The target is a sequence from the N-acetyl-gamma-glutamyl-phosphate reductase of Gammaproteobacteria: MLNTLIVGASGYAGAELVTYVNRHPDMTITALTVSAQSNDAGKLISDLHPQLKGIVDLPLQPMSDISEFSGGVDVVFLRHRA

The starting binder is an antibody Fv, numbered sequentially along each chain: VH: EVKLEESGGGLVQPGGSMKLSCAASGFPFSLLDMDWVRQSPEKGLEWVAEIASKADGYAIHYAESVKGRFTVSRDDSKSSVYLQMNSLRAEDTGIYYCSGSALLYWGQGTLVTVSA VL: QVVLTQSPGIMSASPGEKVTITCSASSSVSYMYWFQQKPGTSPKLWIYSTSNLASGVPARFRGSGSGTSYSLTISRMEAEDAATYYCQQYDDDSDTFGGGTKLEIK

Predicted complex (target, then binder):
């Protein structure tokens, strides 16, 4: 099971990556991040993308809020202009 | 494992044209933002162009130094991204890398030499 | 556009020495990224989002900074750390790279 971090996760491309990782048998989402200045910090990804409600209800966090990576991160996806 | 492989580099005269290709595998290509980055001894690494994933509407951006001369495109059905380079100049000489997911994944590069 | 200035351009370090490479931005940026490149190979993501080590990067590496001032530090230089290091940011209009720092082993 690969622990996966998605950086810059709030947009439509982030939602597609979330969907892909959630369906993947060998991956799990560890955290979803946004920039420190994002208006989306603190919201759930499912609040921005209702098709994810009840499926992936994870918070969008500033990178500083997850500086203590418990269990490690195996895979990182980076997004431009998140 | 994501793999990126560039092709199409070579020798070209100033004012000439060349098209680079990059084939991707190991990840659903439509989910990747794709970039071209070049490298020369004089300028080091220089970002050239990006083309966003399908979900971001394939949005395109260029470095100012190449606007109007270079065109980036992608074909998700072939898992490929392309760079059409026109009106080439000596300063365009370098190794051209294909890169994905905000420069997380890199190909091995293809050499472009613009010389009379 | 944000200009990234790396210092020094070239440096040497003996095994076991602490190494610090700096990257200054012409205007404030949110995060800095670092790439390692060895001759004949492609750049590798080394540090992402200022302080997070990429997969497989030795724990002797550290990234730090904020605003316009960022650094990459090696606590104890090893021969395998000899490489060129680039800082990079992707805010607003376009990606930009620093000019690189060539780190040599003495």
């Amino acid at each position: 099971m690969l622990n996966t971090l998605i950086v810059g996760a709030s947009g439509y491309a982030g939602a597609e990556l979330v969907t892909y990782v959630n369906r993947h048998p060998d991956m799990t989402i560890t955290a979803l991040t946004v920039s420190a200045q994002s208006n989306d910090a603190g919201k759930l990804i499912s609040d921005l993308h209702p098709q994810l409600k009840g499926i992936v209800d994870l918070p969008l966090q500033p990178m500083s809020d997850i500086s203590e990576f418990s269990g490690g991160v195996d895979v990182v996806f980076l997004r431009h202009r998140a | 494992e994501v793999k990126l492989e560039e092709s199409g580099g070579g020798l070209v005269q100033p004012g000439g044209s060349m098209k680079l290709s990059c084939a991707a595998s190991g990840f659903p290509f439509s989910l990747l933002d794709m970039d071209w980055v070049r490298q020369s001894p004089e300028k080091g690494l220089e970002w050239v162009a990006e083309i966003a994933s399908k979900a971001d509407g394939y949005a395109i951006h260029y470095a100012e130094s190449v606007k109007g001369r270079f065109t980036v495109s992608r074909d998700d059905s072939k898992s490929s991204v392309y760079l059409q380079m026109n009106s080439l100049r000596a300063e365009d000489t370098g190794i051209y890398y294909c890169s994905g997911s905000a420069l997380l994944y890199w190909g091995q590069g293809t050499l472009v030499t613009v010389s009379a | 556009q944000v200009v990234l200035t790396q210092s020094p351009g070239i440096m040497s370090a003996s095994p076991g020495e602490k190494v610090t490479i700096t990257c200054s931005a012409s205007s404030s940026v949110s995060y800095m990224y670092w790439f390692q490149q060895k001759p004949g190979t492609s750049p590798k993501l080394w540090i992402y989002s200022t302080s997070n080590l990429a997969s497989g990067v030795p724990a002797r590496f550290r990234g730090s900074g904020s605003g316009t001032s960022y650094s990459l530090t090696i606590s104890r230089m090893e021969a395998e750390d000899a490489a060129t290091y680039y800082c990079q940011q992707y805010d607003d209009d376009s990606d930009t790279f620093g000019g690189g720092t060539k780190l040599e082993i003495k």

The site has two largely hydrophobic patches and a polar stretch. The heavy chain covers target Leu17, Tyr20 and Phe77, reaching over to Tyr12 and Ala13, while the light chain lies against target Leu5, Met63 and Val76. Both chains meet the target segment from Leu78 to Arg81, whose arginines pair with heavy-chain carboxylates. All structures here are computed, so every effect on binding is a prediction rather than a measurement.

The first candidate carries heavy-chain D33H, replacing a CDR-H1 aspartate that forms a salt bridge with target Arg79. The modelled interaction is essentially unchanged, and the starting design remains the parent. The histidine gives up the bridge and rests against target His80, perhaps a roughly even trade.

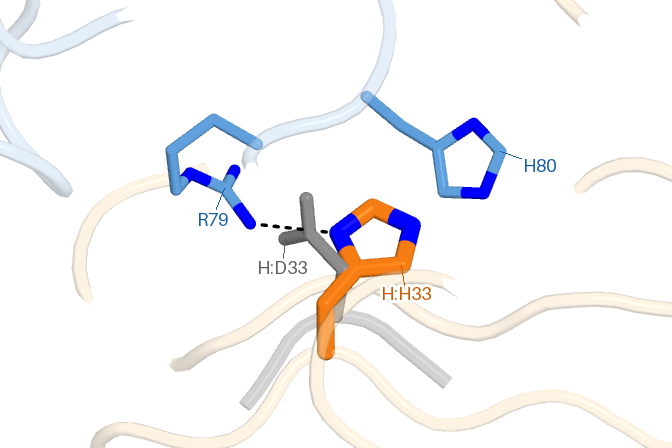
Heavy-chain D33H beside target Arg79 and His80, with the old side chain in gray, the new one in orange and target residues in blue. Throughout, dashed lines are the polar contacts of just the one model drawn; some don't hold up in repeat predictions, and the text doesn't count them.

Next, heavy-chain L31H comes with light-chain D93N. The leucine lies against target Glu16, Leu17 and Tyr20, while the aspartate grazes target Arg81. The pair is computed to be unfavorable and is dropped. No reliable pose emerges, though a polar imidazole may suit that helix face less well than leucine does.

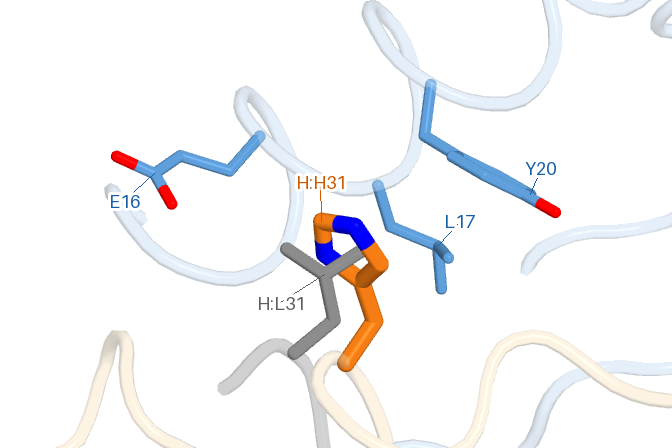
Heavy-chain L31H with target Glu16, Leu17 and Tyr20.

Light-chain N52F changes a CDR-L2 asparagine that only brushes target Met63. The modelled interaction gets stronger, and this candidate becomes the parent. The ring packs against target Met63 and Ile66, probably burying nonpolar surface that the small amide leaves exposed.

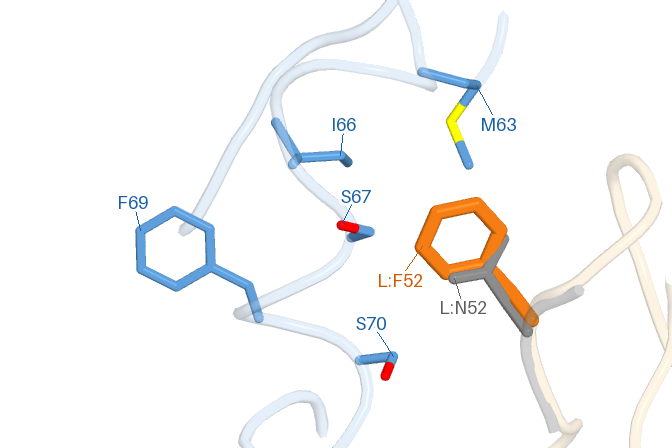
Light-chain N52F with target Met63, Ile66, Ser67, Phe69 and Ser70.

Heavy-chain P28T/L103D is combined with light-chain Y48S/D92T. Heavy-chain Pro28 sits on target Tyr20, and Leu103 of the same chain has no steady partner. The light-chain framework tyrosine covers target Leu5, Val7, Val76 and Leu78, and the aspartate just reaches target Arg81. The set is computed to be strongly unfavorable, with no dependable pose. Stripping an aromatic ring from hydrophobic strands is one plausible cost, but the edits cannot be separated.

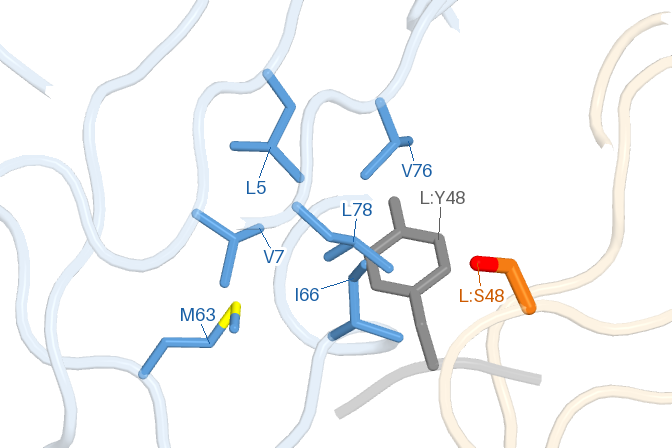
Light-chain Y48S with target Leu5, Val7, Val76 and Leu78.

Another candidate joins heavy-chain D56Y to light-chain Y31N. In this parent the aspartate lightly touches target Tyr12, Ala13 and Arg79, while the tyrosine contacts target Ser35 and Met63 and hydrogen-bonds to the Ala36 backbone. The modelled interaction gets much weaker. The binder cannot be placed with confidence, so crowding by the new ring in CDR-H2 is only a guess.

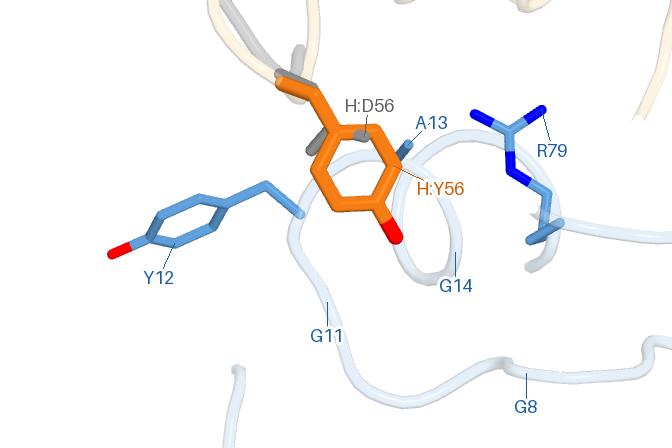
Heavy-chain D56Y laid onto the parent's pose, near target Tyr12, Ala13 and Arg79.

Heavy-chain A55V alters the neighboring residue, an alanine packed against target Tyr12 and Ala13. This single edit is computed to be highly unfavorable. There is no trustworthy pose to inspect, but the loop probably approaches the helix too closely to admit a branched side chain.

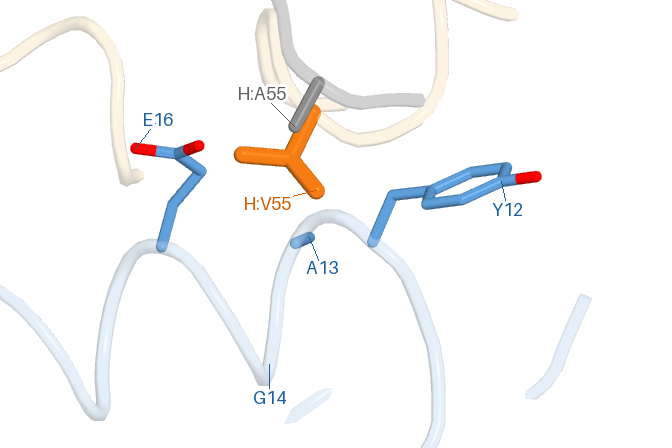
Heavy-chain A55V laid onto the parent's pose, near target Tyr12, Ala13, Gly14 and Glu16.

Heavy-chain D35T is tried with light-chain Y31L/S49V/D95Q. The heavy-chain aspartate hydrogen-bonds to target His80. Light-chain Tyr31 meets target Ser35, Ala36 and Met63, the serine also touches Met63, and light-chain Asp95 skims target His80. The modelled interaction gets weaker, so the parent stays. The threonine and leucine find no steady partners, the valine keeps target Met63, the glutamine lies on target His80, and light-chain Tyr33 picks up target Leu78. Unedited heavy-chain residues lose contacts with target Tyr12, His80 and the Leu78 backbone, suggesting a wider shift that the new packing does not repay.

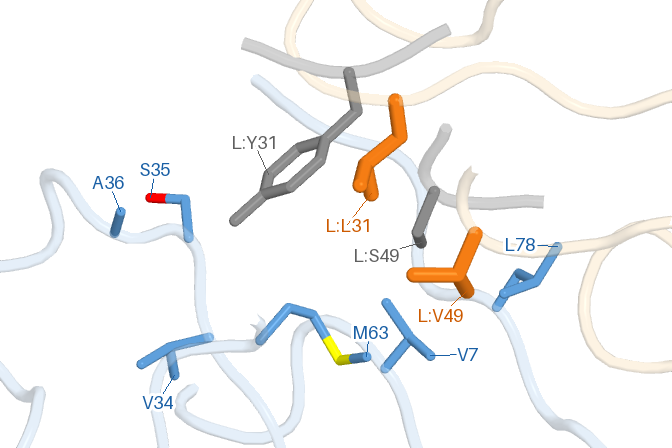
Light-chain Y31L/S49V with target Ser35, Ala36, Met63 and Leu78.

Heavy-chain P28I and light-chain D91G replace the proline on target Tyr20 and an aspartate at the edge of target Arg81. Together they are computed to be strongly unfavorable. No clear pose is available to explain this, although removing a proline and introducing a glycine could each loosen a loop.

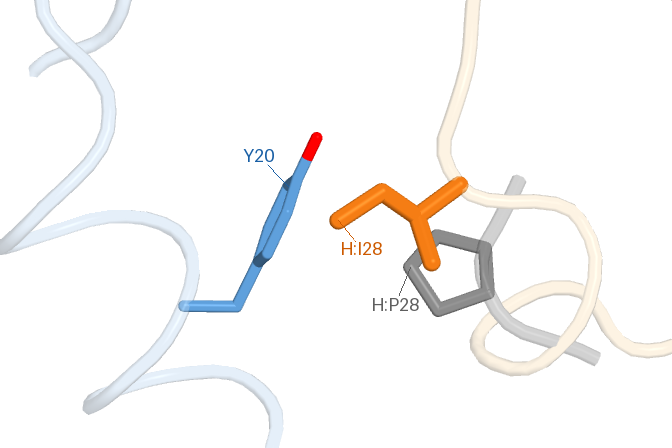
Heavy-chain P28I with target Tyr20.

Light-chain D92S, on its own, changes a CDR-L3 aspartate in marginal contact with target Arg81. Predicted binding stays about level, and the edit is not kept. The serine makes a backbone hydrogen bond with that arginine, and the lost carboxylate appears to contribute little.

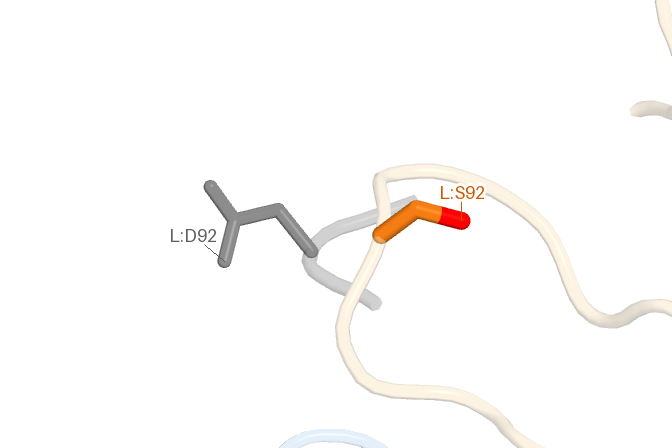
Light-chain D92S, with the parent laid onto the new pose and no target residue close enough to draw.

Light-chain D91S makes the same exchange one position earlier, where the aspartate also grazes target Arg81. The modelled interaction hardly moves, and the parent is retained. Serine keeps the same faint contact, so this charge too seems dispensable.

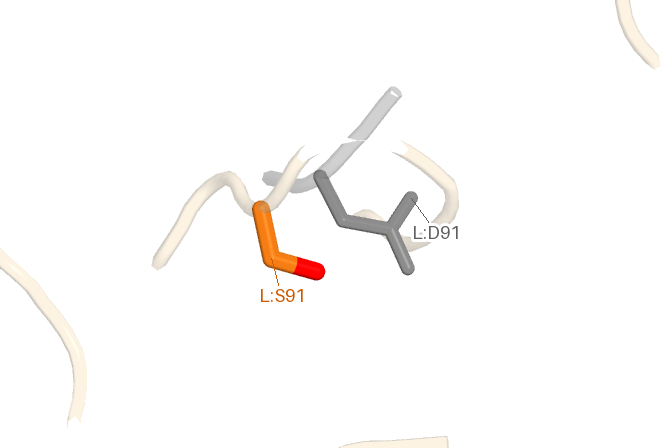
Light-chain D91S, with no target residue close enough to draw.

Heavy-chain P28N is paired with light-chain S30T, changing the proline against target Tyr20 and a serine that brushes target Gln37. The result is a much weaker modelled interaction and an uncertain pose. Threonine, isoleucine and asparagine in place of this proline have now all accompanied large losses. That points to a role for its ring or its backbone restraint, though it is never edited alone.

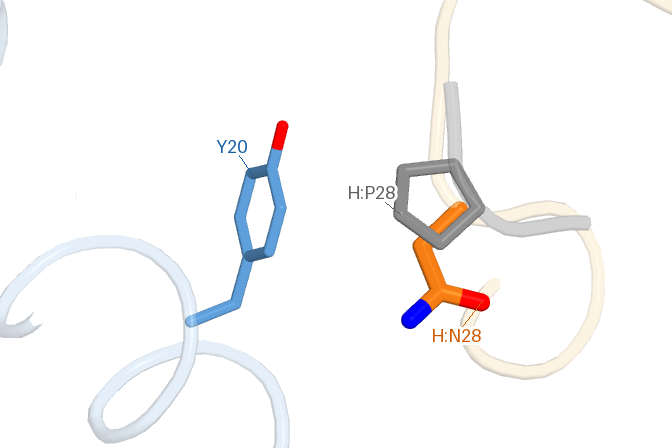
Heavy-chain P28N laid onto the parent's pose, beside target Tyr20.

The next candidate combines heavy-chain L31I/A102S/L104E with light-chain F52N. Heavy-chain Leu31 contacts target Glu16, Leu17 and Tyr20, the alanine lies along target Leu78 to His80, and heavy-chain Leu104 just reaches target Val76 and Phe77. The phenylalanine covers target Met63 and Ile66. This combination is computed to be very unfavorable and yields no reliable pose. It reverses the earlier gain in CDR-L2 and puts a charge near hydrophobic residues, either of which may contribute.

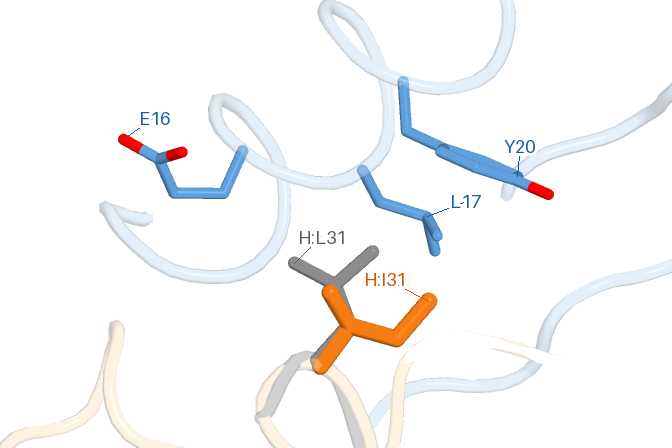
Heavy-chain L31I laid onto the parent's pose, near target Glu16, Leu17 and Tyr20.

Heavy-chain F27K replaces a ring nestled among target Leu17, Tyr20 and Phe77. The modelled interaction weakens sharply. With no credible pose to go on, the likely reason is the cost of bringing a charged amine into a nonpolar patch.

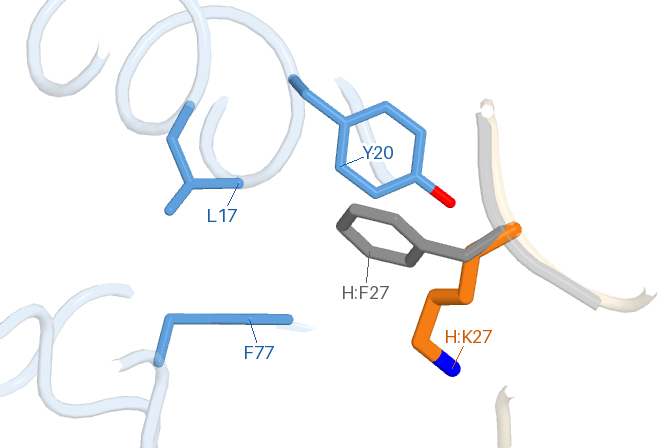
Heavy-chain F27K laid onto the parent's pose, near target Leu17, Tyr20 and Phe77.

Heavy-chain S101N comes with light-chain D93E. The CDR-H3 serine hydrogen-bonds to the backbone of target Leu78, and the aspartate has no steady contact in this parent. The modelled interaction gets much stronger, and both edits pass into the new parent. The asparagine bonds to the backbone of both target Val76 and Leu78 and lies against Phe77, while the glutamate only grazes target Arg81. An amide can donate and accept hydrogen bonds along a strand edge, which makes it the likelier contributor, although no candidate isolates it.

The CDR-H1 contacts also rearrange. Heavy-chain Phe27 leaves target Leu17, Tyr20 and Phe77, while heavy-chain Pro28 gains Phe77 and heavy-chain Leu32 gains Leu17 and Phe77. The patch seems to need nonpolar cover more than it needs that particular ring.

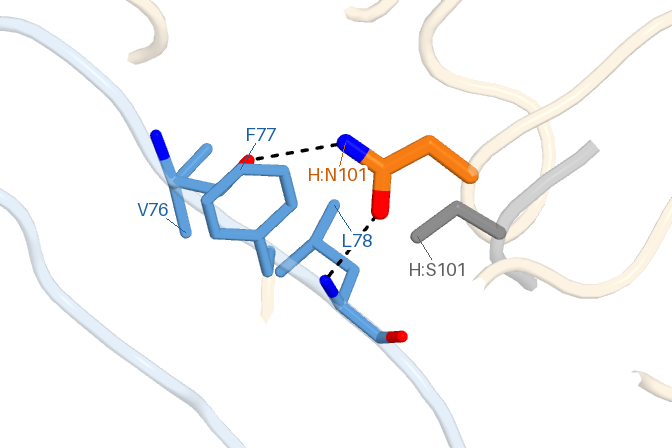
Heavy-chain S101N with target Val76, Phe77 and Leu78.

Heavy-chain A102G is then combined with light-chain Y31E/D91T/D92S. The alanine now rests on target Leu78 and Arg79, and the tyrosine on target Met63. Light-chain Asp91 makes a backbone hydrogen bond with target Arg81, which light-chain Asp92 only brushes. The set is computed to be favorable and is kept. The glycine forms a backbone hydrogen bond with target His80, the glutamate has no steady partner, and the threonine and serine preserve their predecessors' contacts.

Elsewhere, heavy-chain Leu103 gains target His80, light-chain Ser49 and Phe52 gain target Met63 and Leu5 respectively, and heavy-chain Leu31 loses target Glu16. Removing the methyl group may let CDR-H3 settle closer, but the gain belongs to the four edits together. Light-chain Tyr31, also replaced in two losing candidates, is evidently not essential in this setting.

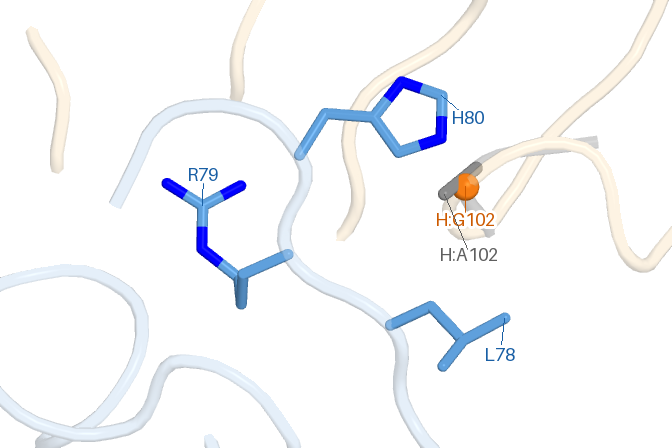
Heavy-chain A102G with target Leu78, Arg79 and His80.

That candidate is the best overall, carrying heavy-chain S101N/A102G and light-chain Y31E/N52F/D91T/D92S/D93E. Its interface is confidently modelled, and its predicted interaction is much stronger than that of the starting design.

Its sequence is: VH: EVKLEESGGGLVQPGGSMKLSCAASGFPFSLLDMDWVRQSPEKGLEWVAEIASKADGYAIHYAESVKGRFTVSRDDSKSSVYLQMNSLRAEDTGIYYCSGNGLLYWGQGTLVTVSA VL: QVVLTQSPGIMSASPGEKVTITCSASSSVSEMYWFQQKPGTSPKLWIYSTSFLASGVPARFRGSGSGTSYSLTISRMEAEDAATYYCQQYTSESDTFGGGTKLEIK

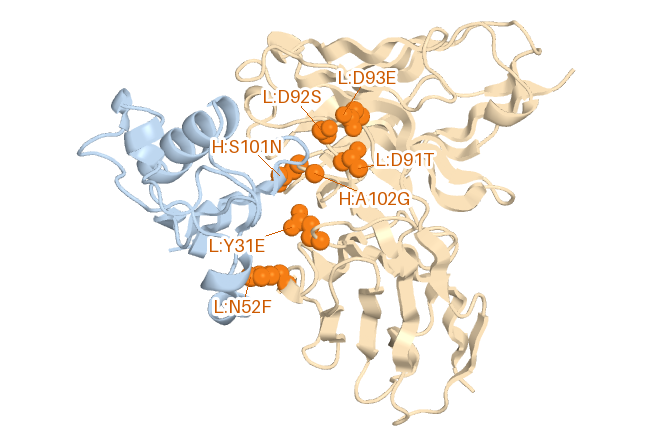
The whole final complex, with the target in pale blue, the binder in pale orange and side chains that differ from the start as orange spheres.

Against this target, the predictions favor nonpolar cover on both hydrophobic patches. Heavy-chain Pro28, Leu31 and Leu32 supply it over target Leu17, Tyr20 and Phe77, and the aromatic light-chain Tyr48 and Phe52 supply it over target Leu5, Met63, Ile66, Val76 and Leu78. In CDR-H3, the favored arrangement has an amide at heavy-chain position 101 bonding to the target backbone, followed by a glycine that bonds to target His80. Acidic residues meet the arginines: heavy-chain Asp33 and Asp56 pair with target Arg79, and heavy-chain Glu50 and light-chain Asp95 with target Arg81. Light-chain positions 91 and 92 tolerate small neutral side chains. The predictions argue against added bulk at heavy-chain Ala55 and a positive charge at heavy-chain Phe27. Less directly, since these changes come only in combinations, they also argue against replacing heavy-chain Pro28, heavy-chain Leu31 or light-chain Tyr48.